The target was a helix-turn-helix transcriptional regulator from Aerococcus, possibly a single domain of the full protein. The binding site was a largely helical surface, with a hydrophobic patch of methionine, isoleucine and aromatic side chains bordered by charged residues and a glycine-containing loop.

Target sequence: MDHLSNLISMNKYYMIRLFSEAFSASPIDYLIKVRIDKTKQLLKATNFSISHVGKLVGFGSASYFSKMFKRLNGISPSQYRKEHSQDNKGNN

Starting design, a 79-residue minibinder: PPGDASPEDIALLRAILRRAKRVLRRLLRKLPRAGREALVEAAFEVVEDYVDEDSPTMRRLFEQFKRDAWEIYEASLAQ

Predicted starting complex, target first:
Amino acid sequence: MDHLSNLISMNKYYMIRLFSEAFSASPIDYLIKVRIDKTKQLLKATNFSISHVGKLVGFGSASYFSKMFKRLNGISPSQYRKEHSQDNKGNN
Amino acid sequence: PPGDASPEDIALLRAILRRAKRVLRRLLRKLPRAGREALVEAAFEVVEDYVDEDSPTMRRLFEQFKRDAWEIYEASLAQ
């Protein structure tokens, strides 16, 4: 059991990498990216809530929108707005 | 709180699940039998990141995907 458990754990990380690389299907990721890229301009140009921005591009929930945004951009939608909102970053 | 996921999000997940099953079939042919269970469980980990846990429909689709993945695994052992 301990030997088998160790082998499974090592294979698990390798298998996740193997599957992820094969699964990284450009068409599917592209569709998600297109929707997420539309939200970036809304985040910069408007004061709409994060929830409302997600809804405008077809996401059913704010949490799901934030999850997908962070997956593709590395930061949350609200952090993205903070970093790209010139009025908040020091034009005062 | 919002109800179920939007039709667009559900359609996106269905496309993701179809892709994941295709990748599983391809990779299971290449692996020795000893690694095949671990690959199936790895697919669950990767695909789960696309599931809205607040969506009953997405949760049901993910549970069906897990059943389908084990069927693909069983088929790989018979071939």

The binder met the hydrophobic patch mainly through its first two helices, while its N-terminal end lay beside the target loop around G58. All structures and binding effects described here were computed rather than measured.

## A43Y

Predicted affinity for the target was sharply reduced after A43Y. In the binder's second helix, A43 had rested against target F19, but the mutant could not be placed reliably on the target. There was probably too little room for a tyrosine ring, and alanine was retained.

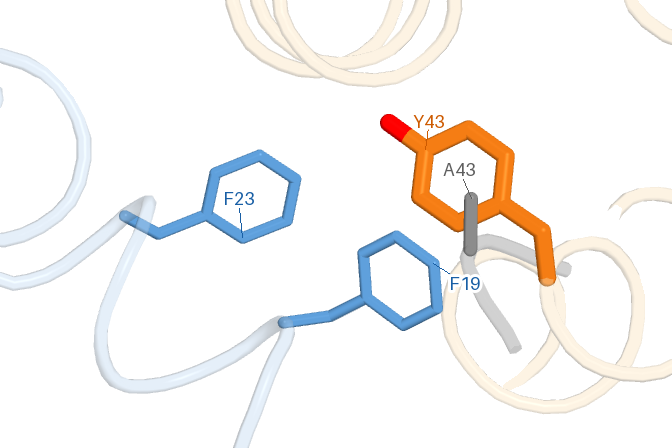
A43Y beside target F19 and F23, with the old side chain in gray, the new one in orange and target residues in blue. The close-ups each come from a single predicted structure, whose polar contacts are dashed; the text counts only contacts that most of the models share.

## S6T

The S6T mutant was predicted to bind better and became the best design so far. In the binder's N-terminal loop, S6 had hydrogen-bonded to the backbone of target G58, which threonine only grazed. Binder E48 gained a backbone hydrogen bond to target K67, while binder D9 lost contact with target F59, G60 and Y64. These shifts did not readily explain the improvement.

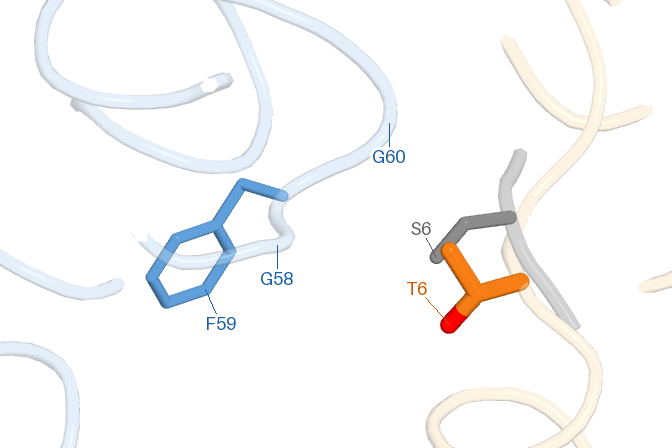
S6T beside target G58, F59 and G60.

## V23I and A38L

Together, V23I and A38L appeared to hurt predicted binding severely and were discarded. In the binder's first helix, I23 kept valine's contacts with target F19 and A22 and added F23. In the second, A38 had brushed target M15, whereas L38 reached M10. Binder D54 also lost its hydrogen bond to target S63. The extra bulk may have shifted the helices, but neither mutation could be blamed individually.

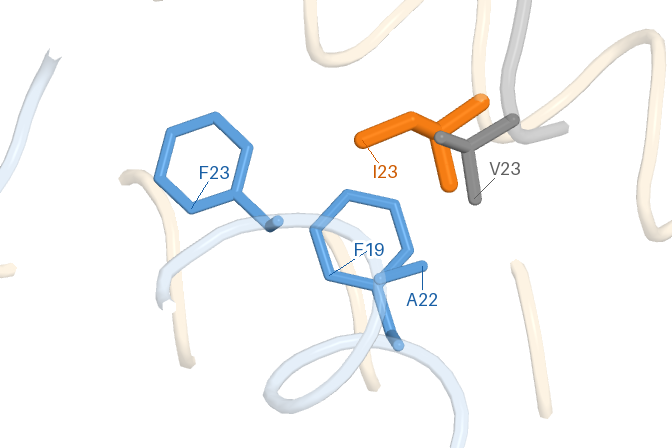
V23I beside target F19, A22 and F23.

## I16P

In the computational screen, I16P was predicted to weaken binding, so isoleucine stayed. Both side chains touched target F23 and I28 from the binder's first helix. Proline lacks the amide hydrogen needed for helical hydrogen bonding, so the cost may have come from a strained backbone.

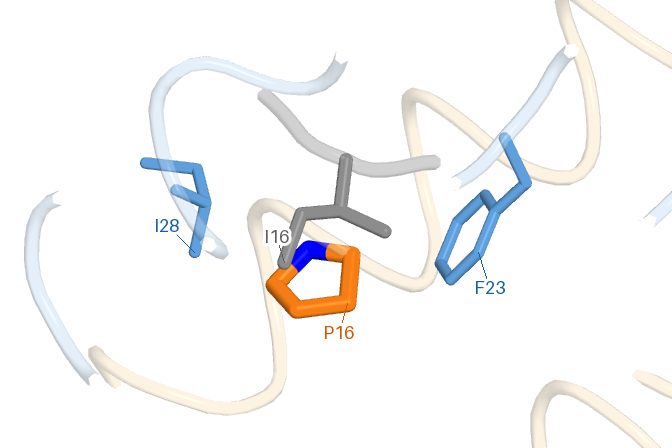
I16P beside target F23 and I28.

## L27Y and L39Y

Modelled affinity was essentially unchanged after L27Y and L39Y, and the pair was not adopted. In the binder's first helix, L27 had touched target L18, F19 and A22, of which tyrosine kept only A22. In the second, Y39 preserved leucine's contacts with target M15 and F19 and added L18, while binder L31 lost M15. Gains and losses on this hydrophobic surface may have cancelled.

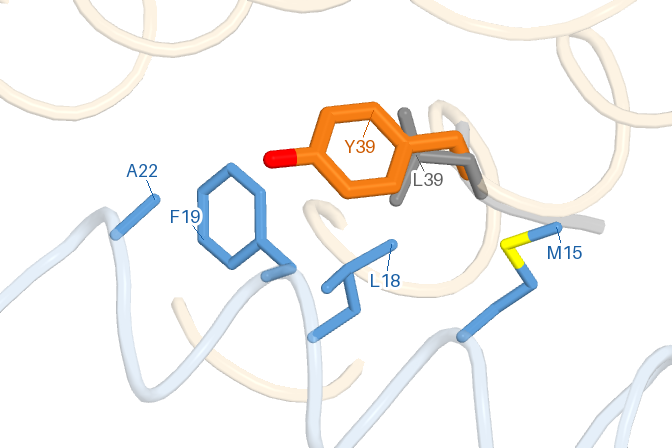
L39Y beside target M15, L18, F19 and A22.

## A42R

The A42R mutant was expected to bind worse and was set aside. Alanine in the binder's second helix had nestled against target M15 and I16. Arginine kept only I16 and brought its positive charge close to target K12, which lost its salt bridge to binder E45. Both bulk and repulsion plausibly contributed.

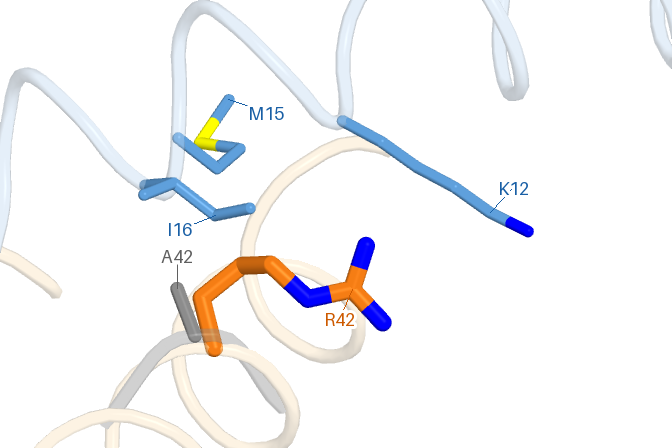
A42R beside target K12, M15 and I16.

## A43K

The models suggested that A43K badly hurt binding, and it was dropped. Replacing the binder alanine next to target F19 again left no dependable model of the complex. Since a flexible lysine and an aromatic tyrosine fared alike, limited space was the simplest explanation.

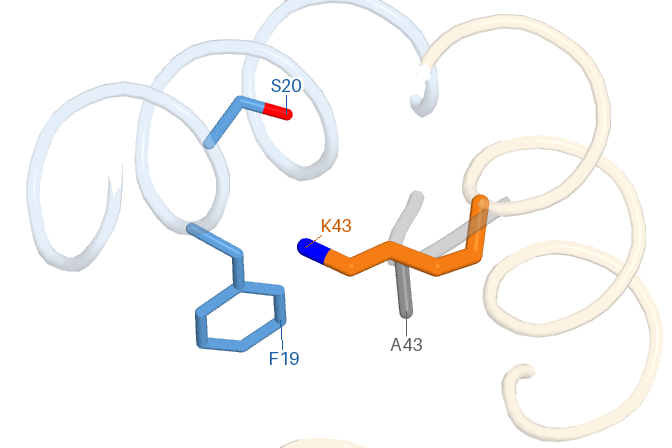
A43K beside target F19 and S20.

## E45Q

E45Q was predicted to weaken binding and was not kept. Glutamate in the binder's second helix had formed a salt bridge with target K12, whereas glutamine only skimmed K12 and I16. The two side chains are similar in size, which pointed to the negative charge as the useful feature.

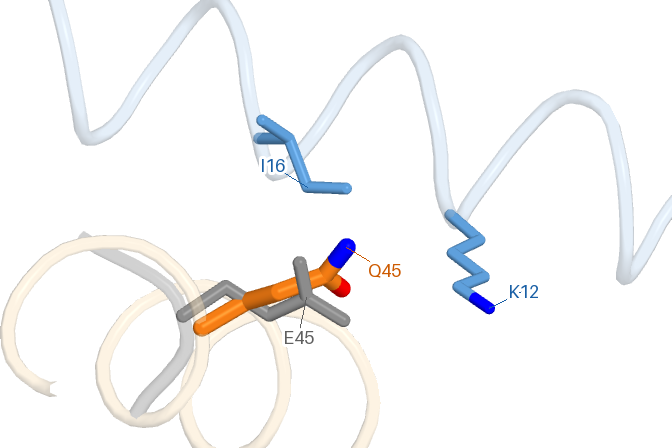
E45Q beside target K12 and I16.

## A38I

Computed affinity was reduced after A38I, so alanine remained. From the binder's second helix, isoleucine reached target N11, K12 and M15, where alanine had only just met M15. More contact was therefore no guarantee of a better design. Crowding was a possible cause, consistent with the earlier mutant containing A38L.

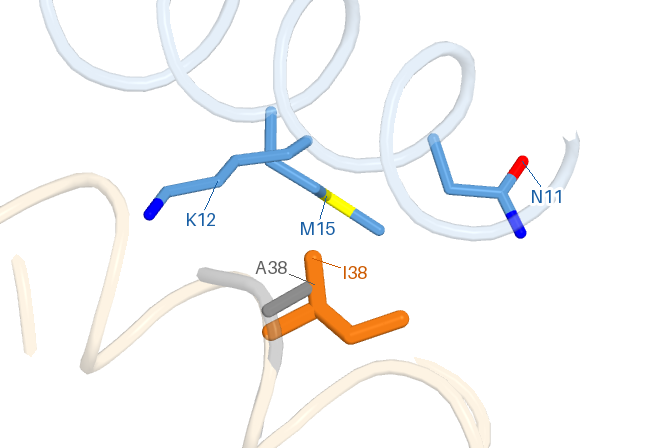
A38I beside target N11, K12 and M15.

## A42L

The A42L mutant was predicted to bind far worse and was rejected. Although leucine is chemically suited to target M15 and I16, which the binder's alanine had touched, no credible bound arrangement emerged. Taken with A42R, this suggested that the position was limited by size, even for an uncharged side chain.

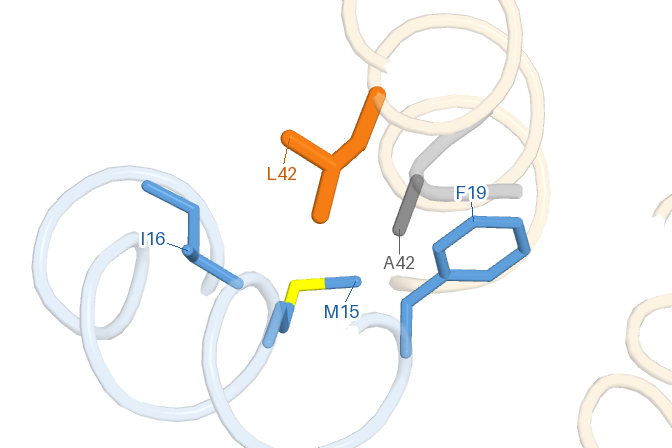
A42L beside target M15, I16 and F19.

## L24R and E48Y

In combination, L24R and E48Y seemed very damaging to modelled binding, and neither was kept. L24 in the binder's first helix had lain against target F19, and E48 in the second had made a backbone hydrogen bond to target K67. The mutant's placement was too uncertain to assign new contacts. A charge beside F19 may have been unfavorable, but the mutations were not tested separately.

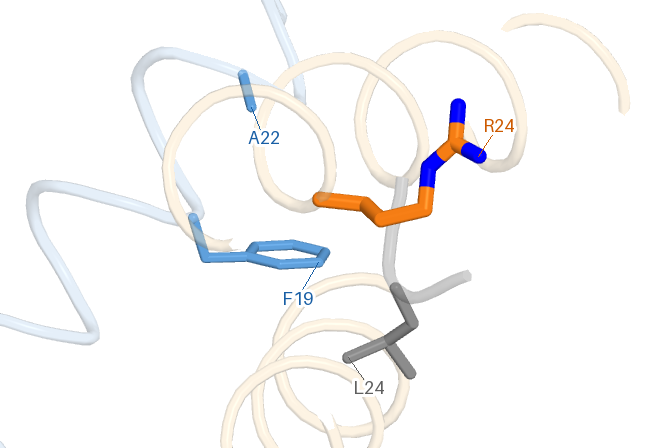
L24R beside target F19 and A22, with the mutant laid onto the earlier design's pose.

## F44I and E45A

The screen predicted that F44I with E45A would weaken binding, and the pair was discarded. Both lay in the binder's second helix, where neither phenylalanine nor isoleucine at position 44 consistently touched the target. Alanine at 45 removed the salt bridge to target K12, and binder L24 lost target F19. The result agreed with E45Q, although F44I might also have disturbed the binder's own packing.

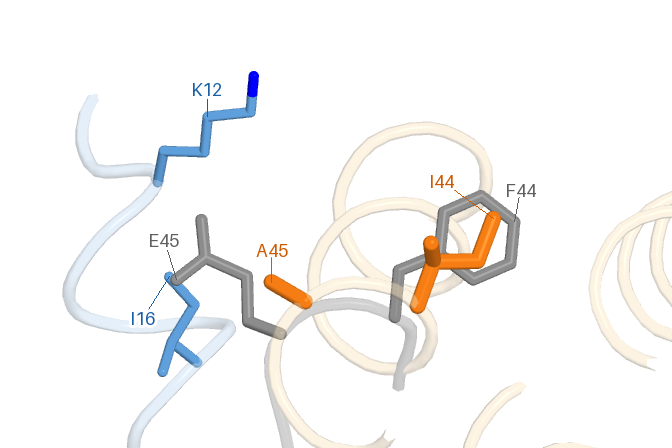
E45A and F44I, shown with target K12 and I16.

## T6S and Y50L

Predicted affinity fell steeply after T6S and Y50L, so both were abandoned. The restored serine in the binder's N-terminal loop lightly touched target G58 and G60. In the second helix, Y50 had contacted target F23, I32 and R71 and hydrogen-bonded to D29 and R71. Leucine touched F23, M68 and R71 and kept the backbone hydrogen bond to Y64, but could not form side-chain hydrogen bonds. That loss probably mattered, although undoing the favorable S6T confounded the comparison.

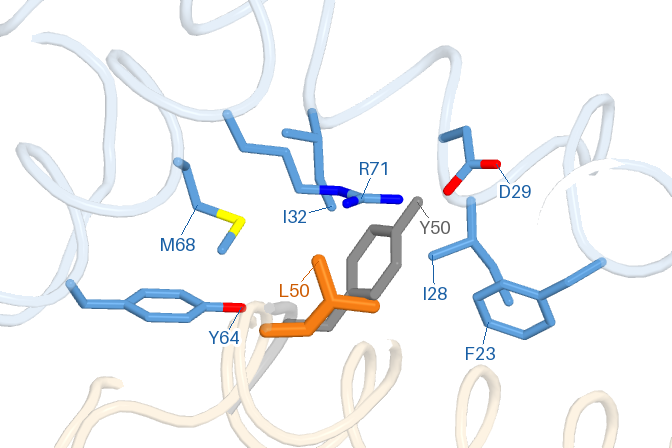
Y50L among target F23, I28, D29, I32, Y64, M68 and R71.

## L31Q

The L31Q mutant was computed to bind worse and was not retained. From the loop between the binder's first two helices, both leucine and glutamine touched target M15. A polar amide may have been a poorer partner for methionine, but the contacts alone did not explain the decline.

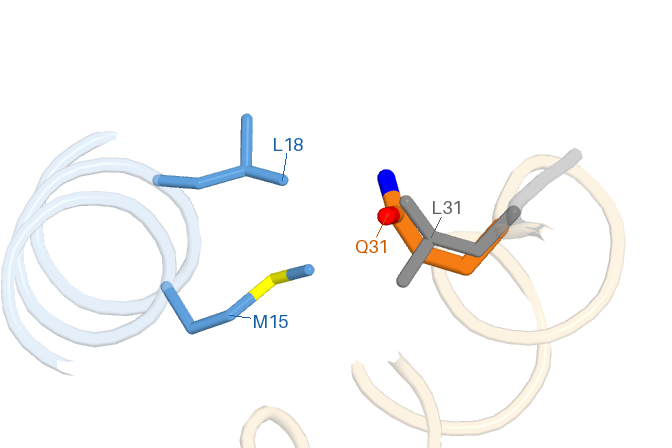
L31Q beside target M15 and L18.

## A20V and D49M

Pairing A20V with D49M looked highly detrimental to predicted binding, and the best design so far stood. A20 in the binder's first helix had sat against target F23, while D49 in the second had formed a salt bridge with target R71. The mutant had no well-defined position on the target. Crowding by valine, loss of the charge, or both could have been responsible.

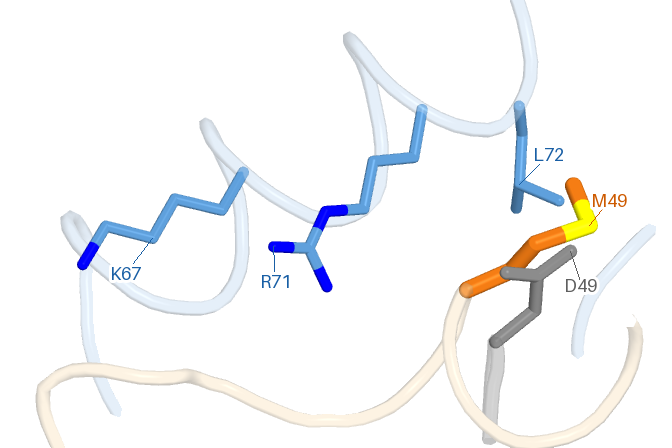
D49M beside target K67, R71 and L72.

## R19D and L39Y

R19D with L39Y was predicted to strengthen binding, and this mutant became the best design so far. In the binder's first helix, R19 had touched target F23 and hydrogen-bonded to its backbone. Aspartate instead lay against S26 and I28 and hydrogen-bonded to the I28 backbone, an interaction suited to a short acceptor. Binder Y39 again added target L18 to M15 and F19.

Elsewhere, binder D9 exchanged its salt bridge with target R35 for a hydrogen bond to the G60 backbone, and binder L27 and L31 lost target F19 and M15, respectively. Neither mutation was tested alone, so the credit belonged to the pair.

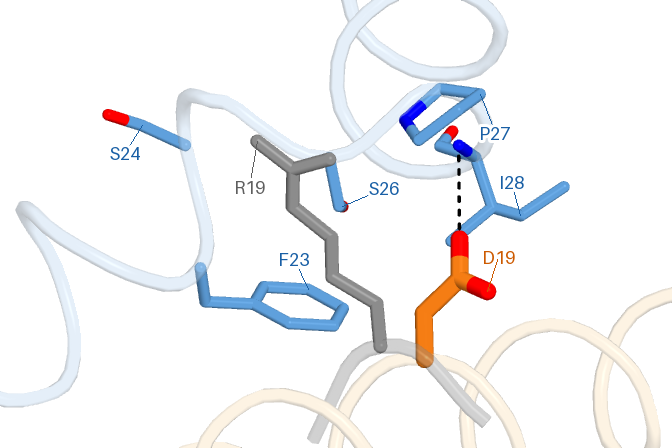
R19D beside target F23, S24, S26, P27 and I28.

## Y50R

Modelled affinity improved after Y50R, which was carried forward. Arginine in the binder's second helix kept tyrosine's contacts with target F23 and M68 and the backbone hydrogen bond to Y64, while giving up I32 and L72. The hydrogen bond to target D29 became a salt bridge. This apparently outweighed the nearby positive charge of target R71 and the loss of that residue's salt bridge to binder D49. Unlike leucine, both tyrosine and arginine offered D29 a polar tip.

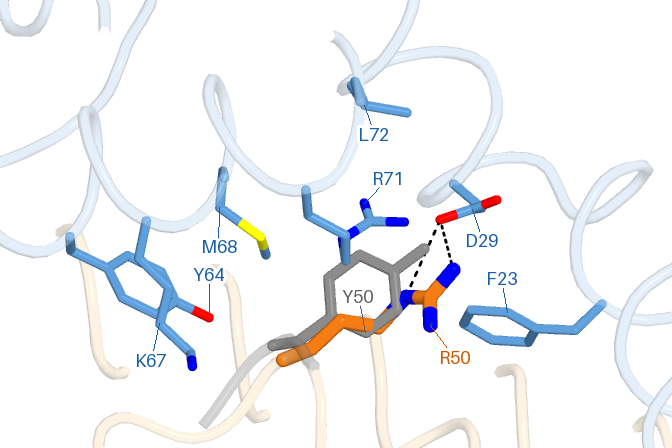
Y50R among target F23, D29, Y64, K67, M68, R71 and L72.

## D19N and L24F

The mutant carrying D19N and L24F, both in the binder's first helix, was predicted to bind far worse and was discarded. N19 still touched target I28 but lost the hydrogen bond to its backbone and the contact with S26. F24 only brushed target F19, against which leucine had rested, and binder I16 lost target I28. A weaker acceptor or an ill-fitting ring could each have contributed.

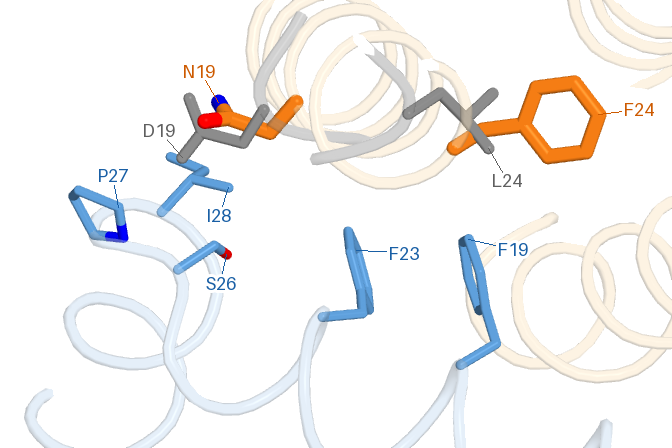
D19N and L24F, shown with target F19, F23, S26, P27 and I28.

## The final design and the target's preferences

The best design overall carried S6T, R19D, L39Y and Y50R. It was predicted to bind far better than the starting design, with a confidently modelled interface.

Final sequence: PPGDATPEDIALLRAILRDAKRVLRRLLRKLPRAGREAYVEAAFEVVEDRVDEDSPTMRRLFEQFKRDAWEIYEASLAQ

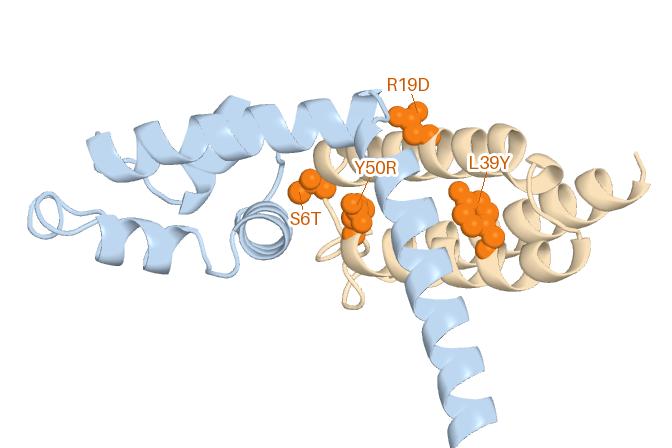
The final complex, with the target in pale blue, the binder in pale orange and side chains that differ from the start as orange spheres.

The predictions favored a close hydrophobic fit over target M15, I16, F19, F23 and I28. This was supplied by alanine at binder positions 20, 42 and 43, aliphatic side chains at 16, 23, 24 and 46, and tyrosine at 39. Around it, they favored a negative charge at binder position 45 for target K12, and a long side chain with a polar, preferably positive, tip at 50 for target D29. Threonine was preferred to serine at binder position 6. Aspartate at 19 suited the backbone of target I28, although its benefit was seen only alongside Y39.

The predictions argued against enlarging binder A38, A42 or A43, introducing proline at 16, replacing L31 with glutamine, or neutralizing E45. Changes at 20, 23, 24 and 49 fared poorly only in pairs, leaving their individual limits uncertain. Overall, the models favored small side chains where the helices approached the target closely, with matched polar partners around the edge.